The target is a winged helix-turn-helix transcriptional regulator from Luteolibacter, possibly a single domain of it. Its binding site joins a helical face to neighboring strands and an arginine-rich loop.

Target sequence: MSGTKTRLRAGLKEQGKALAGARKPLALGHPVRWALIREVAFHGPLPVKELAQRLGVDRPALSSHLPQLLECGIVAVFPDPGGDARRRCIGLSESATCHQNGHGLEVDFGELVVRFGEKGE

Starting binder, a 125-residue nanobody: DVQLVESGGGLVQPGGSLRLSCAASGRSFSFLDFGWFRQAPGKEREFVVAITSGGRTLDAVSLEGRFTISRDNAKNTVYLQINSLRPEDTAVYYCASSFVLDLDELLDLRGYDYWGQGTLVTVSS

Here is the predicted structure of the unmutated complex.
């Protein structure tokens, strides 16, 4: 009975905490999503059109990947870091922490840590 | 992908009201921004109203507040309420959507990635 309340979204039931914790690794499992996360980790929040330009992909193709990243909380929507109230950007979730070291940039999403080496990796 | 289907168009009398619906299918409705555009015969498609994923709305000043957008995330549906209809409101009305637009981009048809087929509204005299 109580398990059905944890299974209210999209008709697909999550199989408990272990499977729910796998959503972030699965969201990283696409080249476009990986490249997006790397770009905002190195450069901070960016508008979708600018991300598409930087990654060399069509805007619709980039936009089709945003739901998975937003739903699992890897990225979030932010106001413009420069203070322009009209702009909205995609950046790493506030719960993620970044650490730059001699091996590259490490991003801690909680249940996983990703290390981006030199650009292009 | 996001698919959009408009409905609710038809023939109405001047001074009347009409509510258009835009049913969205596909991914993550709650993160989408939506806009309504219209195209009268022989004219370019023009901005009517928009709503962000966060519920903030914008409307075309020239339409004098007669057009109201709303969203129902539980039903994956966006609505356009048109009040005080006039003959010049005769047009095909299009629902459009994209993930995360700047507020300036909400006014620009080129900022939207997904479009419906449109629904015709005819206001007779």
């Amino acid at each position: 009975m109580s398990g059905t309340k944890t299974r209210l979204r999209a008709g697909l039931k999550e199989q408990g905490k272990a499977l729910a914790g796998a959503r972030k690794p699965l969201a990283l499992g696409h080249p476009v999503r990986w490249a997006l996360i790397r770009e905002v980790a190195f450069h901070g929040p960016l508008p979708v059109k600018e991300l598409a330009q930087r990654l060399g992909v069509d805007r619709p193709a980039l936009s089709s990947h945003l739901p998975q990243l937003l739903e699992c909380g890897i990225v979030a929507v932010f106001p413009d870091p420069g203070g322009d109230a009209r702009r909205r950007c995609i950046g790493l979730s506030e719960s993620a922490t970044c650490h730059q070291n001699g091996h590259g940039l490490e991003v801690d999403f909680g249940e996983l840590v990703v290390r981006f080496g030199e650009k292009g990796e | 992908d996001v698919q959009l289907v408009e409905s609710g168009g038809g023939l109405v009398q001047p001074g009347g009201s009409l509510r258009l619906s835009c049913a969205a299918s596909g991914r993550s409705f709650s993160f989408l921004d939506f806009g309504w555009f219209r195209q009268a015969p022989g004219k370019e498609r023009e901005f009517v109203v928009a709503i962000t994923s966060g519920g903030r709305t914008l409307d075309a000043v020239s339409l004098e507040g007669r057009f109201t957008i709303s969203r129902d995330n539980a039903k994956n549906t966006v609505y356009l309420q048109i009040n005080s209809l006039r003959p010049e409101d005769t047009a095909v009305y299009y629902c459009a959507s994209s993930f995360v637009l700047d507020l300036d981009e909400l006014l620009d048809l080129r900022g939207y990635d997904y479009w419906g087929q449109g629904t015709l509204v005819t206001v007779s005299s």

The target's helical face included Arg59, Pro67, Leu70 and Glu71. Val48, Val77 and Ile90 formed a hydrophobic patch, and the loop carried Arg86, Arg87 and Arg88. Numbering is sequential along each chain, not by an antibody scheme. All structures and outcomes here were computed, and none came from an assay.

## Mutant 1: Asp33Lys + Leu101Gly

The binder's Asp33 (CDR1) formed a salt bridge with target Arg88, to which the backbone of Leu101 (CDR3) was hydrogen-bonded. Together, these swaps were a large setback for predicted binding, and no reliable pose emerged. Lysine may have repelled Arg88, or glycine loosened CDR3.

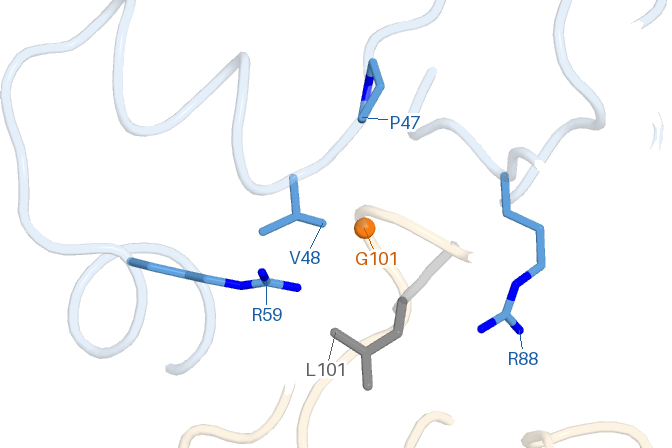
Leu101Gly overlaid on the earlier pose near target Val48 and Arg88, with the old side chain gray, the new orange and target residues blue. Each close-up shows one of several predicted models, with close polar atoms joined by dashes; a bond that most other predictions lack is treated as absent in the text.

## Mutant 2: Arg27Leu + Ser53His

Arg27 (CDR1) rested against target Pro67 and Gln68, while Ser53 (CDR2) grazed target Arg88. For the binder carrying both swaps, predicted association was disfavored relative to the current lead, still the starting design. Its placement was uncertain. Leucine lacks arginine's reach and charge, and histidine might crowd Arg88.

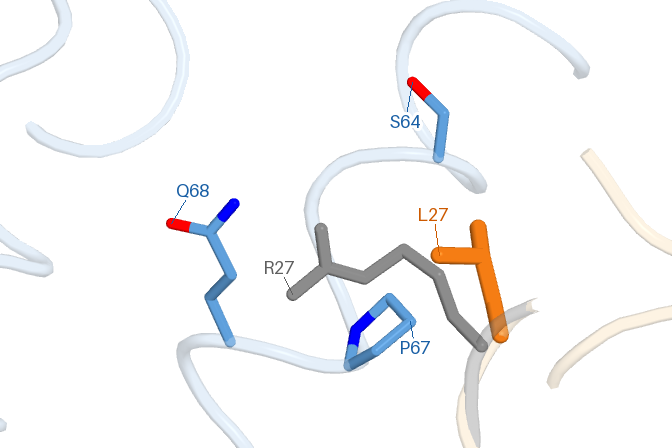
Arg27Leu with target Ser64, Pro67 and Gln68.

## Mutant 3: Ser98Thr

Ser98 (CDR3) only brushed target Arg59 and Ser63. Put simply, Ser98Thr was predicted to make the binder stick less tightly. No dependable pose showed why, though threonine's branching may have disturbed the loop.

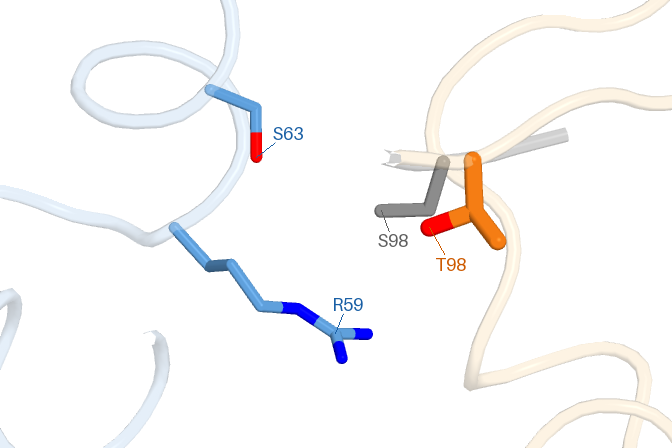
Ser98Thr with target Arg59 and Ser63.

## Mutant 4: Arg56Tyr + Asp102Glu

Arg56 (CDR2) skimmed target Ala85. Asp102 (CDR3) lay against target Arg87, formed a salt bridge with it and hydrogen-bonded to the target's Arg88 backbone. This mutant's modelled grip was looser than before, and its pose unresolved. Glutamate keeps the charge but might overshoot the hydrogen bond; the tyrosine could also have been responsible.

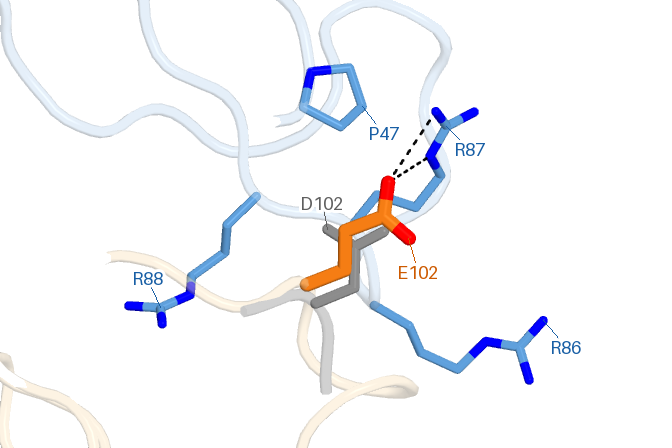
Asp102Glu with target Arg86, Arg87 and Arg88.

## Mutant 5: Val100Arg

Val100 (CDR3) nestled among target Val48, Val77, Arg88 and Ile90. With Val100Arg in place, the binder was predicted to underperform the current lead by a wide margin. It could not be placed confidently. A long, charged side chain probably suited neither the hydrophobic patch nor the adjacent Arg88.

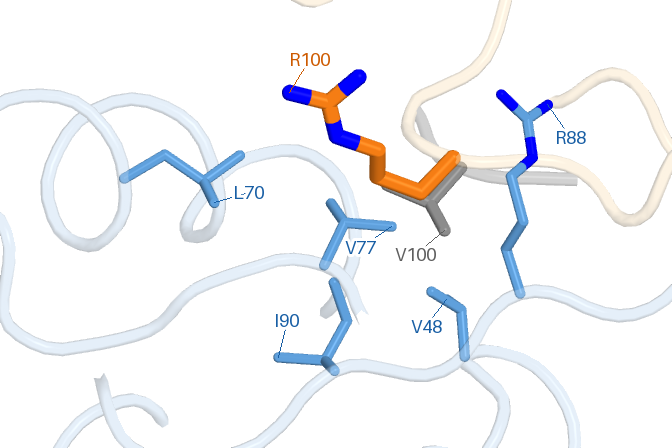
Val100Arg with target Val48, Val77, Arg88 and Ile90.

## Mutant 6: Val100Asp

The same valine, seated in the target's hydrophobic patch, became aspartate. Introduced into this binder, Val100Asp was a setback for predicted binding, again without a trustworthy pose. Since both charges fared poorly, burying a charge was the likely cost, with aspartate perhaps less disruptive for being smaller and opposite in charge to Arg88.

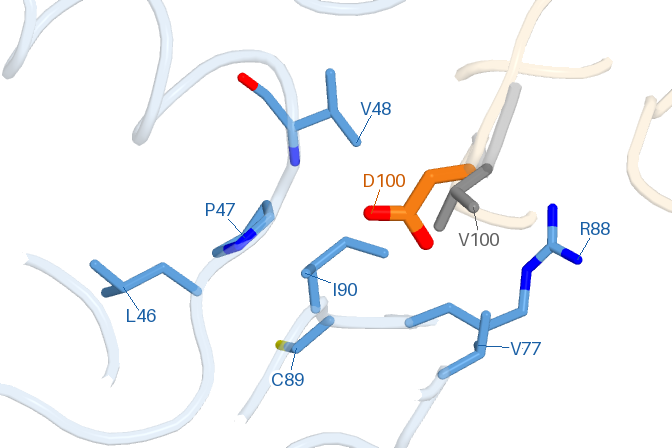
Val100Asp overlaid on the earlier pose near target Val48, Val77, Arg88 and Ile90.

## Mutant 7: Leu106Trp

Leu106 (CDR3) had no lasting contact with the target. For the binder carrying Leu106Trp, predicted association was on par with the current lead, and the swap was not kept. Tryptophan made no stable contact either, which probably explains the tolerance. Elsewhere, binder Arg56 gained a hydrogen bond to the target's Ala85 backbone, while Asp102 lost its bond to target Arg88 and Asp113 left target Pro60.

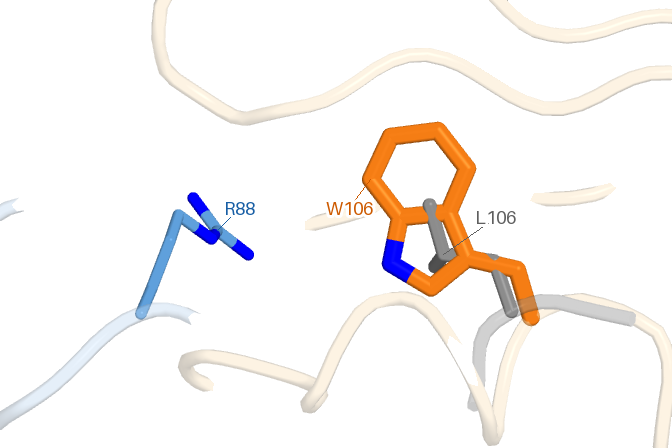
Leu106Trp with target Arg88.

## Mutant 8: Ser28Gly

Ser28 (CDR1) touched target Pro67 and Glu71 and hydrogen-bonded to the latter. Put simply, Ser28Gly was predicted to make the binder stick more tightly, and this mutant became the current lead. Gly28 bonded to Glu71 through its backbone, although binder Phe99 left target Ser63 and Asp102 lost its salt bridge to target Arg87. Removing the side chain may have let CDR1 settle better against the helix.

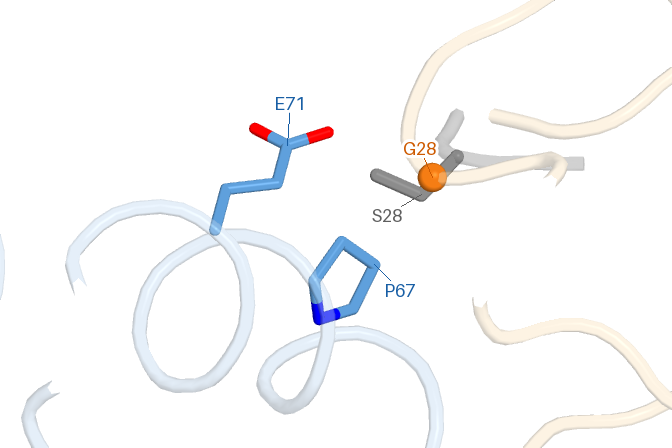
Ser28Gly with target Pro67 and Glu71.

## Mutant 9: Ser53Tyr + Asp102Phe

In the current lead, Ser53 hydrogen-bonded to target Arg88, while Asp102 lay against target Arg87 and bonded to the Arg88 backbone. The mutant's predicted grip was far looser than before, with no settled pose. Both swaps put bulky rings in place of small polar groups, and either could have disrupted bonding to the arginine loop.

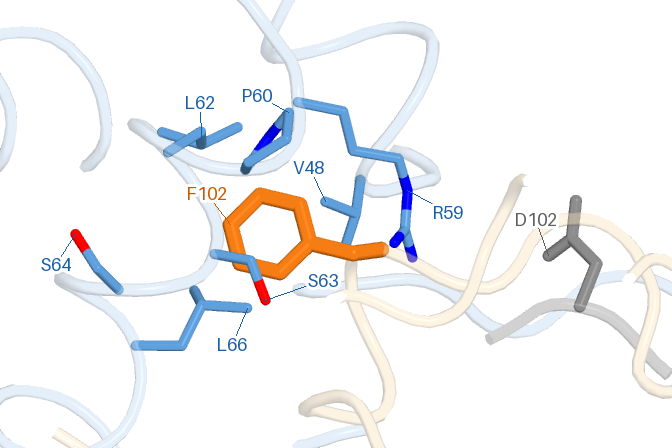
Asp102Phe overlaid on the earlier pose, with target residues including Val48, Arg59 and Ser63.

## Mutant 10: Arg27Tyr

Arg27 now lay along target Pro67, Gln68 and Glu71, forming a salt bridge with Glu71. With Arg27Tyr in place, the binder was predicted to underperform the current lead. Tyrosine kept only Pro67. The Phe99 contact and Asp102 salt bridge lost in mutant 8 returned, but apparently could not make up for arginine's reach and charge.

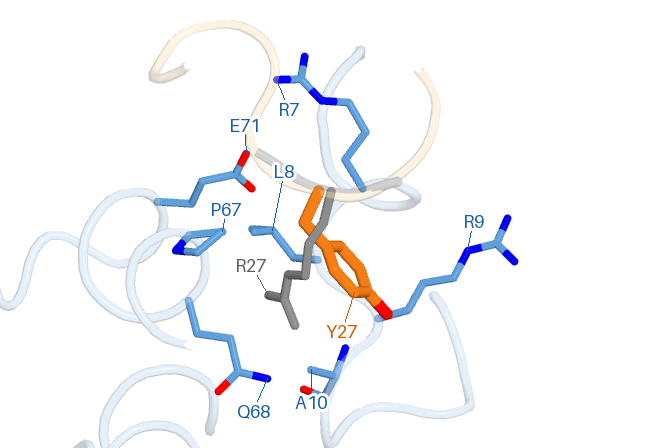
Arg27Tyr with target Pro67, Gln68 and Glu71.

## Mutant 11: Gly28Lys + Leu101Ile

The backbones of Gly28 and Leu101 bonded to target Glu71 and Arg88, respectively. Introduced together, these swaps were a setback for predicted binding. Ile101 kept its bond, but Lys28 merely leaned on Glu71. Binder Arg27 lost its packing against target Gln68 and Glu71, and Ser98 lost a hydrogen bond to target Arg59. Lysine may have crowded CDR1, though an effect of isoleucine cannot be excluded.

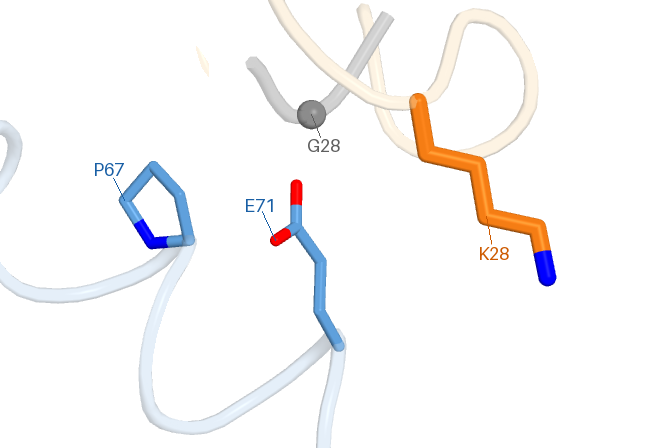
Gly28Lys with target Pro67 and Glu71.

## Mutant 12: Arg27Gly + Arg56Pro

Arg27 spanned target Pro67, Gln68 and Glu71, salt bridge included, whereas Arg56 hardly reached target Ala85. For the binder carrying both swaps, predicted association was strongly disfavored relative to the current lead. No convincing pose was found. Glycine could not supply arginine's contacts, and proline may also have distorted CDR2.

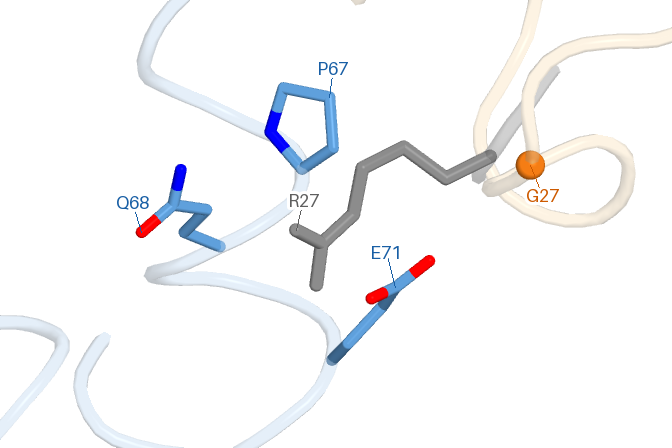
Arg27Gly overlaid on the earlier pose near target Pro67, Gln68 and Glu71.

## Mutant 13: Phe31Leu + Val100Leu

Phe31 (CDR1) covered target Leu70 and Glu71, and Val100 filled the target's hydrophobic patch. Put simply, the pair was predicted to make the binder stick less tightly. Leu31 touched Pro67 and Leu70, while Leu100 retained only Val77. Binder Phe99 regained target Ser63, but hydrogen bonds to target Glu71, Arg59 and Ser63 disappeared. Both swaps stayed hydrophobic, suggesting that shape mattered at one or both positions.

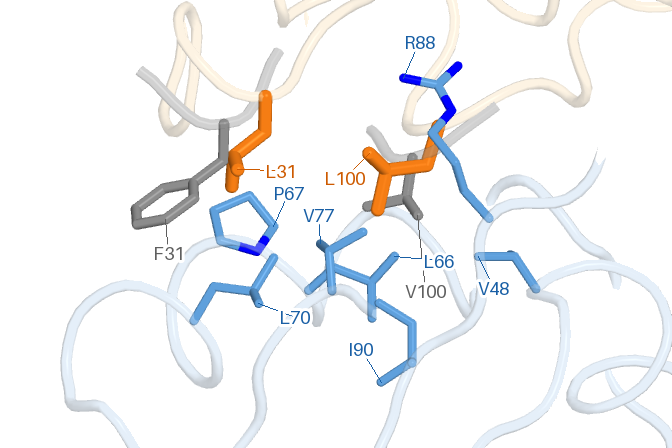
Val100Leu and Phe31Leu with target Val48, Pro67, Leu70 and Val77.

## Mutant 14: Thr52Ser + Leu103Tyr

Thr52 (CDR2) rested on target Arg88. Leu103 (CDR3) lay against target Arg86, their backbones hydrogen-bonded. This mutant's predicted grip was tighter than before, and it became the current lead. Ser52 only grazed Arg88, while Tyr103 kept the Arg86 contacts and also reached Arg88. Binder Val100 gained target Leu66, although hydrogen bonds to target Arg59 and Ser63 were lost. Aromatic rings stack well against arginine, and serine may have made room, but neither swap was tested alone.

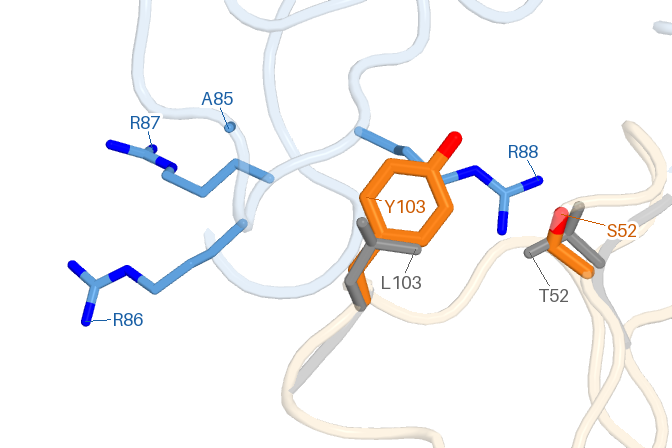
Leu103Tyr and Thr52Ser with target Arg86, Arg87 and Arg88.

## Mutant 15: Gly54Asp + Phe99Tyr

Gly54 (CDR2) made no persistent target contact, and Phe99 (CDR3) sat against target Pro67. With both swaps in place, the binder was predicted to outperform the current lead, which it replaced. Asp54 formed a salt bridge with target Arg88, Tyr99 stayed on Pro67, and binder Val100 left target Leu66. The added charge pairing is a plausible reason, though the tyrosine may have contributed.

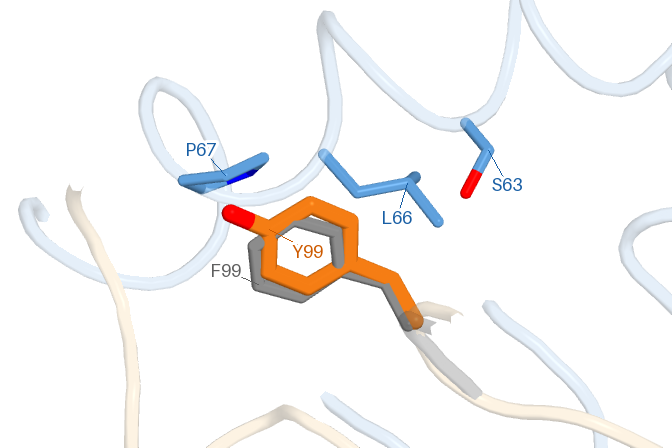
Phe99Tyr with target Ser63, Leu66 and Pro67.

## Mutant 16: Tyr99Arg + Tyr103Trp

Tyr99 rested on target Pro67. Tyr103 lay against target Arg86 and Arg88, its backbone bonded to that of Arg86. Introduced together, these swaps were a large setback for predicted binding, leaving the pose undetermined. Arginine replaced a ring with a positive charge near an already basic surface, and tryptophan may have been too bulky; their effects could not be separated.

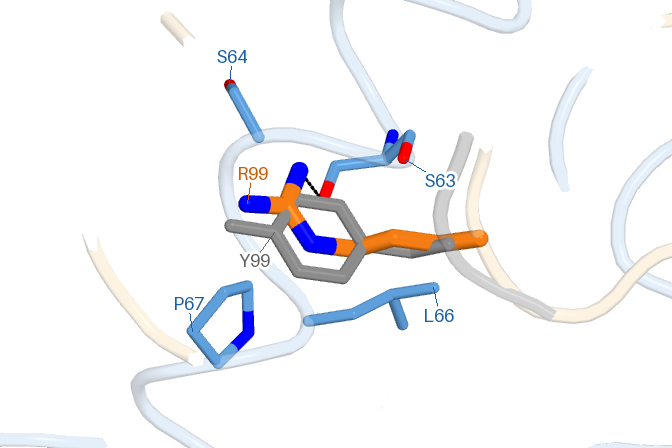
Tyr99Arg with target Ser63, Leu66 and Pro67.

## What the predictions favor

The best design was mutant 15, carrying Ser28Gly + Thr52Ser + Gly54Asp + Phe99Tyr + Leu103Tyr. Its predicted binding was far better than the start's, with a confidently modelled interface.

Final sequence: DVQLVESGGGLVQPGGSLRLSCAASGRGFSFLDFGWFRQAPGKEREFVVAISSDGRTLDAVSLEGRFTISRDNAKNTVYLQINSLRPEDTAVYYCASSYVLDYDELLDLRGYDYWGQGTLVTVSS

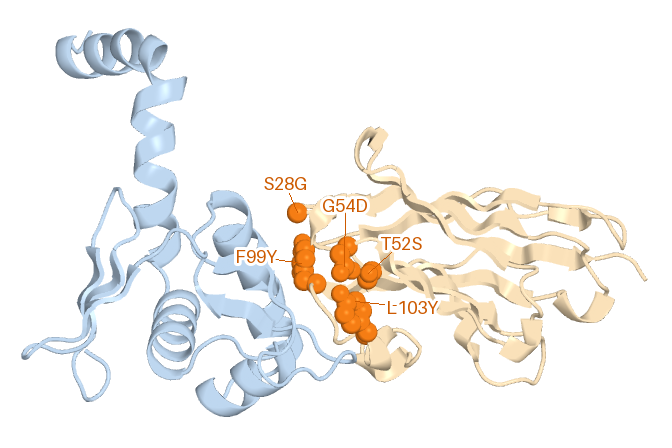
The whole final complex, with the target pale blue, the binder pale orange and side chains differing from the start as orange spheres.

At the target's helical face, the predictions favored binder Arg27 paired with Glu71 and a glycine at 28 offering its backbone. Aromatic rings at binder positions 31 and 99 covered target Leu70 and Pro67, and binder Asp113 paired with target Arg59. The target's hydrophobic patch was best served by the compact valine at binder position 100.

At the target's arginine loop, the favored design surrounded Arg88 with binder Asp33, Ser53, Asp54 and Tyr103, while binder residues 101 to 104 hydrogen-bonded along the loop, largely through their backbones. Several of these preferences rest on paired swaps or modelled contacts alone.

The predictions argued most directly against charge at binder position 100, tyrosine in place of Arg27 and threonine at 98. Paired swaps also cautioned against positive charge at 33 or 99, lysine at 28, and larger side chains at 53 or 102.